Mutating a nanobody against an ant MADF domain protein

The starting design is a 116-residue nanobody that sits against helices and an adjoining loop of its target, a MADF domain-containing protein from ants (Formicidae). All structures and effects described here come from computational prediction, not measurement, and real binding may differ.

The target sequence, possibly one domain of the full protein: MFYKEDEDGNLLDDISESKELDKEIISIVRANRFLYNKNEKLYSNTQMKRLAWTTIGENLSKKKTGVEVEHRFAQLRQRFVKERKKVIQSQGRSGAGASHQIYTPQWDLYNDLMFLADTIKHRK

The starting nanobody, numbered sequentially rather than by an antibody scheme: EVQLQASGGGLVQAGGSLRLSCAASRSISSSDLLGWYRQAPGKQRELVASIFPGGLILYPDSVKGRFAISRDNAENTVYLQMNSLKPEDTAVYYCNTIDSDNREFWGQGTQVTVSS

Co-folded model of the target and the binder:
């Protein structure tokens, strides 16, 4: 696996081992809504979230600290938000059902992060 | 509505074990978040253990390796196995659930007293 730079110039730290750990992190976060969904009762519970990030780090195939895991997920979310915005904006331009192009993300983890789509506010 | 009843507390010597039970009045869904908390006199209620719907099990450092949370879906019961008990574990222990609609339910507490 090779690292890749996206269309916005964001550097991808996508070496083979890093991508595998990213998939592990994403899978665990997806299963635990309070880590990403503001509507969850425990979303505001800072101590519970910190303990969860630490526990995730201990359970990864390559152990990481909770701070490292939380930071890495924040980076993944930030990139997803940017890619998702491009998709949404391209759909608005094509909302009349025309057969013109819709932006298709080239990032391998985009679909893995689609569970975040409903948590993202966009302005239009 | 869910009614929760915690039981199994008592007096135990340091180094001993207790198993707490939390029986629910209705089925607990696999989508529910399950937890045990404790409160010592003059202190705030603190997390002791929880099971999240995705299978993540959380323990604070103060009990990690000594306490184990589990559930029995057939009995609608959540357990807390407490081993190597210390006097600082003395508290009222409470169980709770949070369902997928964010409704939080608390059980009545059970007293655990660990003597030195």
């Amino acid at each position: 696996m090779f690292y890749k730079e996206d269309e916005d110039g964001n550097l991808l730290d996508d070496i083979s081992e890093s991508k595998e750990l990213d998939k592990e992190i994403i899978s665990i976060v997806r299963a635990n809504r309070f880590l990403y969904n503001k509507n969850e009762k425990l979303y505001s519970n800072t101590q519970m979230k910190r303990l969860a990030w630490t526990t995730i780090g201990e359970n990864l195939s390559k152990k990481k600290t909770g701070v490292e895991v939380e930071h890495r997920f924040a980076q993944l979310r930030q990139r997803f938000v940017k890619e998702r915005k491009k998709v949404i904006q391209s759909q608005g331009r094509s909302g009349a059902g025309a057969s013109h192009q819709i932006y298709t993300p080239q990032w391998d983890l985009y679909n893995d992060l689609m569970f975040l789509a409903d948590t993202i506010k966009h302005r239009k | 509505e869910v009614q929760l009843q915690a039981s199994g507390g008592g007096l135990v010597q340091a180094g001993g074990s207790l198993r707490l039970s939390c029986a629910a009045s209705r089925s607990i869904s696999s989508s529910d978040l399950l937890g045990w908390y404790r409160q010592a006199p003059g202190k705030q209620r603190e997390l002791v253990a929880s099971i999240f719907p995705g299978g993540l099990i959380l323990y604070p450092d103060s009990v990690k390796g000594r306490f184990a949370i589990s559930r029995d879906n057939a009995e609608n019961t959540v357990y807390l196995q407490m081993n190597s008990l210390k006097p600082e574990d003395t508290a009222v222990y409470y169980c709770n659930t949070i369902d997928s609609d964010n409704r939080e339910f608390w059980g009545q507490g059970t007293q655990v007293t660990v003597s030195s």

The binder's CDR2 lays F52, L56 and L58 across a largely nonpolar patch that includes target F34, M48, L51, A52, T55 and I56, with N32 alongside. CDR3 meets the target loop from N39 to L42 through I98, N102 and E104. From the framework, L47 touches target M48, and K64 forms a salt bridge with target E58. Each variant is built on the running best and compared with it.

The first variant combines L33G and I98E. Binder L33, in CDR1, grazes target L42, while I98 rests against it. The predicted binding call for the pair is a loss. G33 makes no lasting contact, and E98 only brushes target K41. Stripping nonpolar cover from L42 is a plausible cause, though the two mutations cannot be separated. The starting design stays.

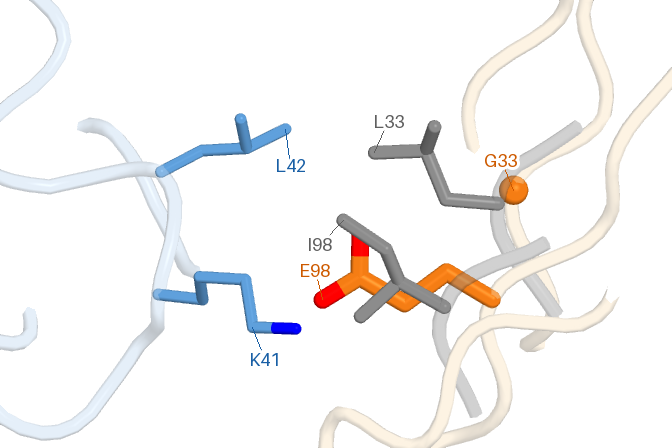
Binder mutations I98E and L33G near target K41 and L42, with old side chains gray, new ones orange and target residues blue. Only one of the repeated predictions is pictured each time, with dashes for its possible hydrogen bonds; the text goes by what most predictions agree on, which may be fewer bonds.

Next come L58M and E104V. Binder L58 lies against target M48, L51, A52 and T55, and E104 against target K41. Here is the call for these two: predicted binding is sharply down. M58 loses T55, while V104 still touches K41 but has no charge to complement it. Neighboring CDR2 contacts also rearrange. Either mutation could be responsible, and neither is kept.

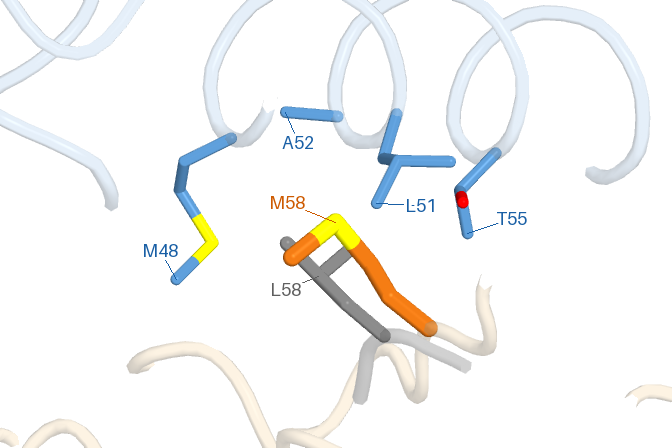
Binder mutation L58M with target M48, L51, A52 and T55.

Another variant pairs L33I with E104D, replacing the leucine that skims target L42 and the glutamate beside target K41. This change is predicted to help binding. The binder shifts its pose, I33 settles against target F34 and M48, and the shorter D104 has no steady partner. Binder F52 gains target L51, A52 and T55 while leaving L42. A better nonpolar fit may explain the gain, although neither mutation is tested alone. This becomes the running best.

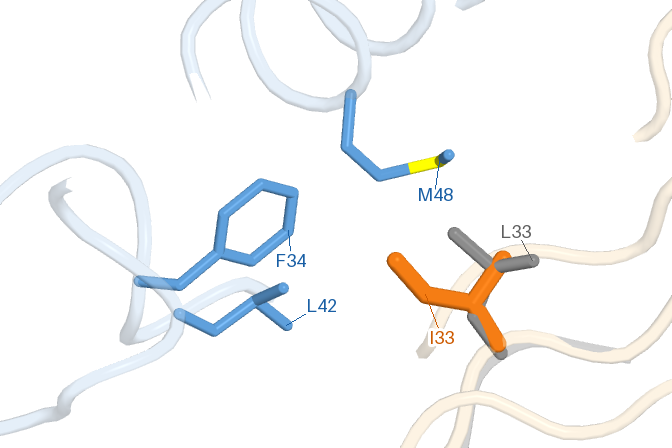
Binder mutation L33I with target F34, L42 and M48, the old binder overlaid on the new pose.

N102D and D104E follow, the latter restoring the original glutamate. In the current pose, binder N102 touches target K41 and L42 and hydrogen-bonds to N45, while D104 has no regular contact. Introduced into this binder, the pair is a predicted improvement for binding. The pose moves again: D102 lies against target E40 and K41 and makes hydrogen bonds with K41 that involve the backbone, while E104 grazes K41. Binder I33 leaves F34 and M48. The fit around the positive K41 may outweigh repulsion between D102 and E40, but the credit belongs to the pair. The running best now carries L33I and N102D.

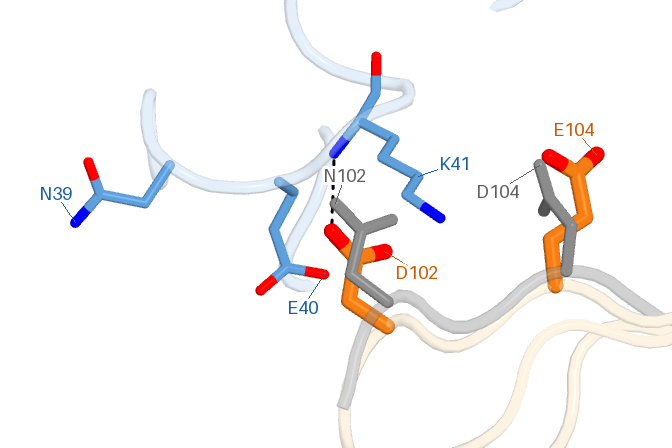
Binder mutations N102D and D104E with target N39, E40 and K41, the old binder overlaid on the new pose.

The next variant makes L58M and D102R, altering the leucine on the target's helical patch and the aspartate bonded to target K41. It is modelled to engage the target far less strongly than the running best does. M58 keeps the leucine's partners. R102 forms a salt bridge with target E40, but loses the hydrogen bonds to K41 and approaches the positive R33. That trade may be costly, although L58M could also contribute. Both mutations are dropped.

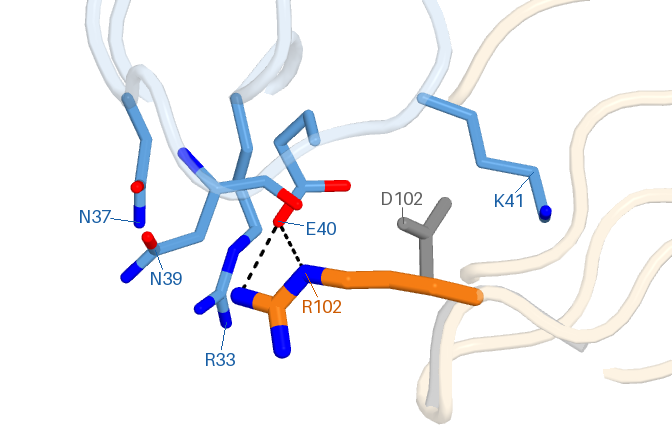
Binder mutation D102R with target R33, N37, N39, E40 and K41.

G54F and D102W put aromatic rings in place of a CDR2 glycine that just reaches target A31 and the aspartate at target E40 and K41. The predicted binding call for this combination is a large loss. No reliable pose emerges, so there are no new contacts to interpret. Either ring might be too bulky for its site, and the running best is unchanged.

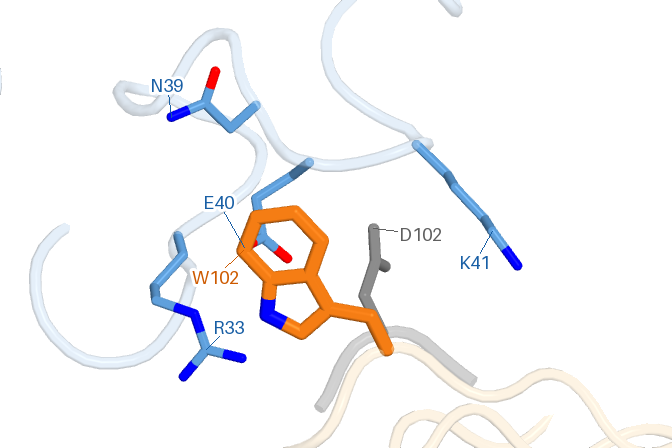
Binder mutation D102W with target R33, N39, E40 and K41, the variant overlaid on the earlier design's pose.

S100D changes a CDR3 serine whose backbone hydrogen-bonds to target R33. Here is the call for S100D: predicted binding is essentially flat. D100 keeps that bond and adds a salt bridge with R33. Exposed charge pairs often gain little because both partners must give up some water, which may apply here. Serine is retained.

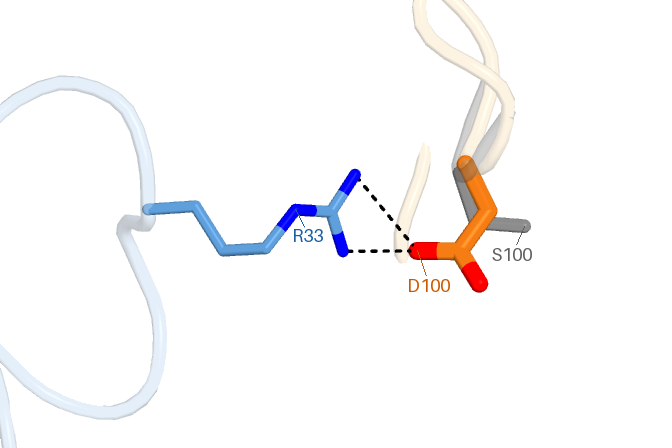
Binder mutation S100D with target R33.

S100D then appears together with G54E, so both the serine at target R33 and the glycine near target A31 are replaced. The double change is expected to hurt binding badly. E54 presses against A31, but neighboring binder P53 loses both its contact with A31 and its backbone hydrogen bond to target N32. D100 no longer holds R33. Because S100D alone is about neutral, G54E is the likelier cause, perhaps because this turn needs glycine's small size or backbone freedom. The variant is set aside.

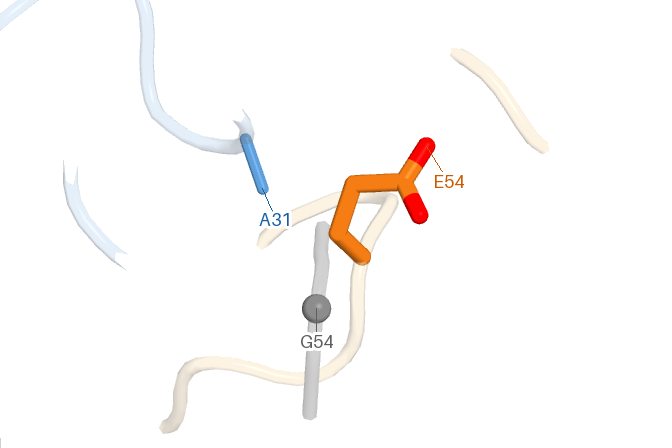
Binder mutation G54E with target A31.

L56F enlarges a CDR2 leucine that now rests on target I28, T55 and I56. Introduced into this binder, L56F is a predicted setback for binding. The ring keeps those partners and adds target A52, but binder P53 loses A31 and N32, and binder L58 loses M48. The larger side chain seems to gain its contact by displacing its neighbors. Leucine stays.

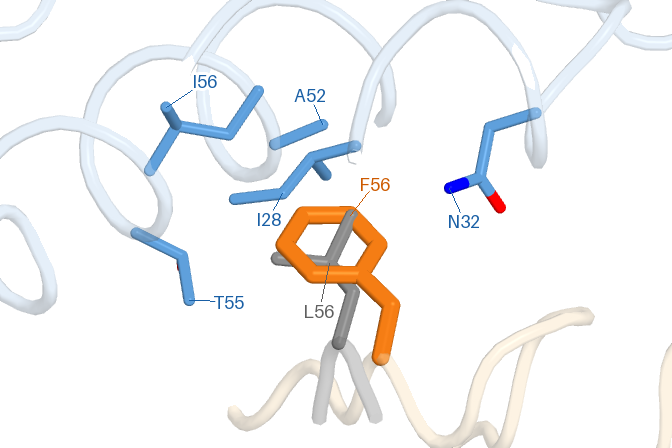
Binder mutation L56F with target I28, N32, A52, T55 and I56.

F52Q replaces the CDR2 ring that touches target N32, F34, L42 and M48. This variant is predicted to engage the target about as strongly as the running best does. Q52 retains only F34, and binder P53 and D102 each lose hydrogen bonding. However, binder I33 reaches target L42 and binder L56 reaches A52, which may compensate. The ring appears dispensable, but with no clear gain the mutation is not adopted.

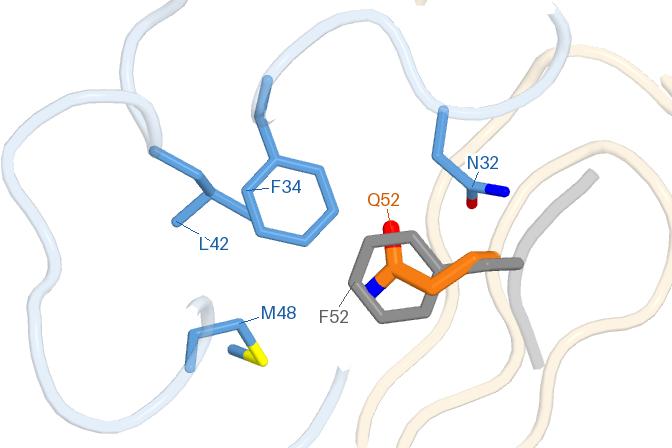
Binder mutation F52Q with target N32, F34, L42 and M48.

F52E puts an acid in place of the same ring, amid target N32, F34, L42 and M48. The predicted binding call for F52E is a heavy loss. Like glutamine, E52 touches only F34, and I33 and L56 make the same gains. The contacts do not explain the difference. Since the two side chains are nearly the same shape, the likely cost is placing a charge in nonpolar surroundings. The running best stands.

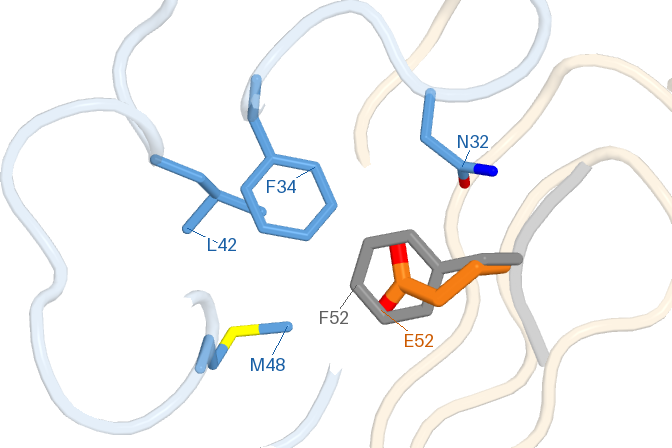
Binder mutation F52E with target N32, F34, L42 and M48.

F52Y and Y59D add a hydroxyl to that ring beside target F34 and replace a CDR2 tyrosine that lightly touches target L51. Here is the call for the pair: computed binding is far down. The binder cannot be placed with confidence. The hydroxyl may crowd the site, or Y59 may be needed to support CDR2, but this variant cannot distinguish the two and is discarded.

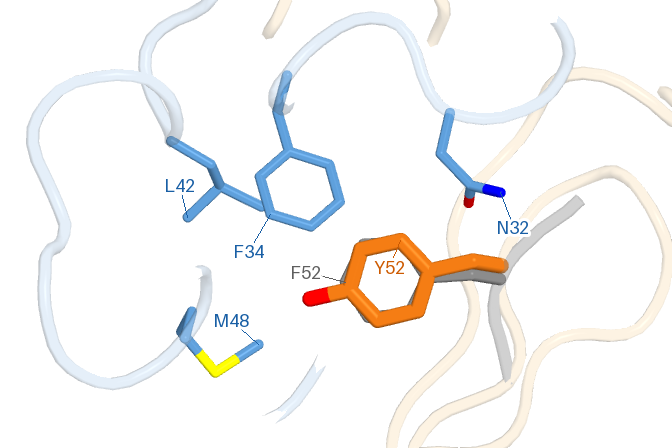
Binder mutation F52Y with target N32, F34, L42 and M48.

F52W offers a larger ring where phenylalanine meets target N32, F34, L42 and M48. The F52W change is predicted to hurt binding. W52 gains target L35 and A52 but gives up L42, and binder L58 loses M48. As with L56F, extra bulk may disturb the neighboring packing. Tryptophan is not carried forward.

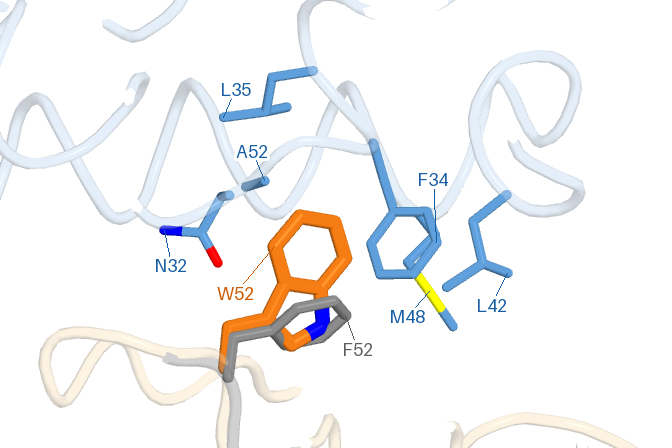
Binder mutation F52W with target N32, F34, L35, L42, M48 and A52.

D102Y, on its own, replaces the aspartate that lies by target E40 and hydrogen-bonds with K41. Introduced into this binder, it is expected to be a major setback for binding. Y102 touches target R33 and hydrogen-bonds to E40, but lets go of K41. Together with the arginine and tryptophan variants, this suggests that a short side chain held close to K41 matters more than relieving repulsion with E40. Aspartate remains.

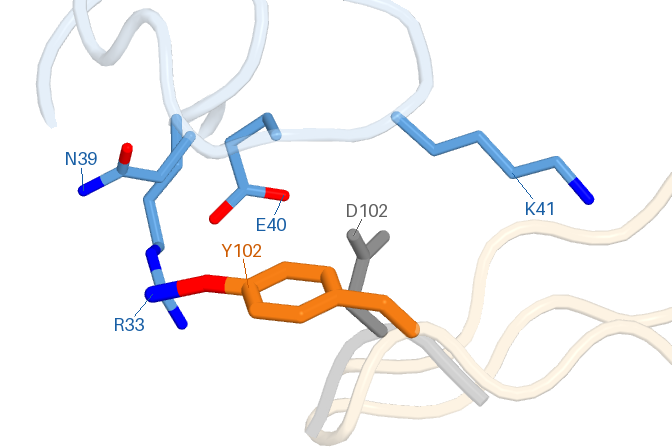
Binder mutation D102Y with target R33, N39, E40 and K41.

F52I places a branched aliphatic side chain where the ring contacts target N32, F34, L42 and M48. The F52I variant is modelled to engage the target more strongly than the running best does. I52 touches only N32 and F34, but binder I33 now fits against target F34 and L42, and binder P53 closes on N32. Isoleucine probably leaves room for its neighbors while keeping the site nonpolar, unlike glutamine or glutamate. This becomes the running best.

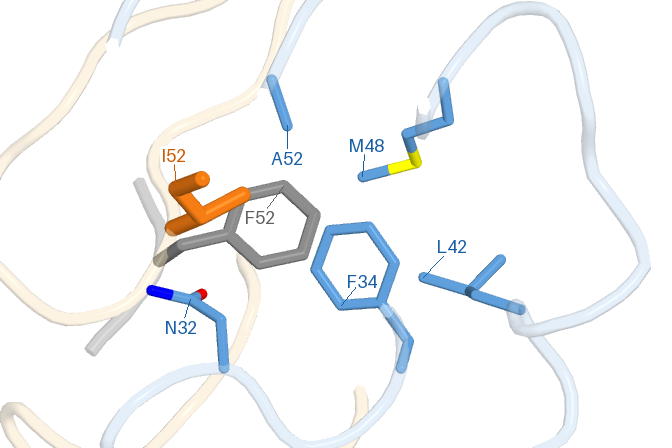
Binder mutation F52I with target N32, F34, L42, M48 and A52.

I57V and L58F alter adjacent CDR2 residues. Binder I57 only skims target T55, whereas L58 sits against M48, L51, A52 and T55. The predicted binding call for the two is a large loss. No dependable pose is found. A ring may not fit where leucine does, though I57V could share the responsibility, and neither is kept.

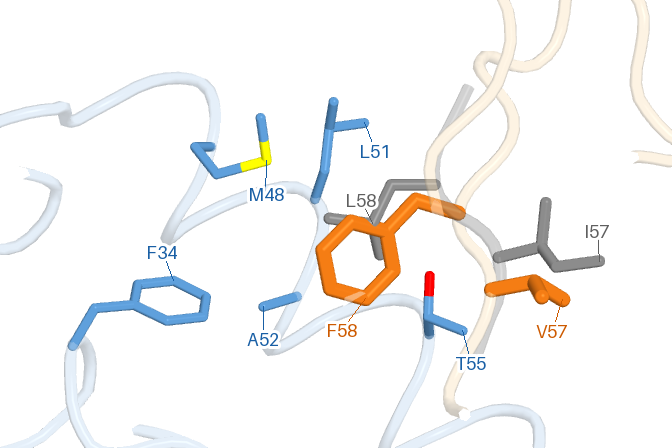
Binder mutations L58F and I57V with target F34, M48, L51, A52 and T55.

The best design overall therefore carries L33I, F52I and N102D. Its predicted binding is far better than that of the starting design, and its interface is modelled with confidence.

Its sequence: EVQLQASGGGLVQAGGSLRLSCAASRSISSSDILGWYRQAPGKQRELVASIIPGGLILYPDSVKGRFAISRDNAENTVYLQMNSLKPEDTAVYYCNTIDSDDREFWGQGTQVTVSS

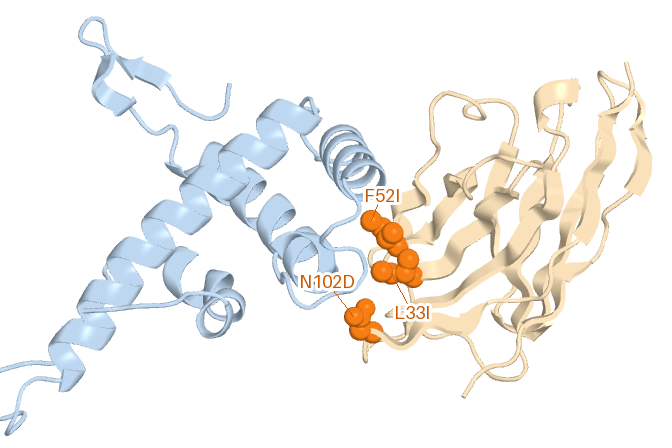
The final complex, with the target pale blue, the binder pale orange and side chains that differ from the start shown as orange spheres.

Against this target, the predictions favor medium-sized aliphatic side chains over the nonpolar patch. Binder I33, I52 and I98 share the surface around target F34 and L42, while L56 and L58 cover the helix from M48 to N59. Every variant that replaces L58 fares much worse, though each includes a second mutation. Glycine at binder position 54 appears to let P53 lie against target A31 and hydrogen-bond to N32.

At the polar margins, the predictions favor a short aspartate at binder position 102 against target K41, with E104 nearby. Binder K64 pairs with target E58 in the final design as in the first, and either serine or aspartate serves at position 100 beside target R33. The predictions disfavor a negative charge at binder position 52, larger rings at 52 or 56, and bulky side chains at 102, and probably at 54. Across these variants, a side chain that lets its neighbors settle tends to fare better than one that adds contacts of its own.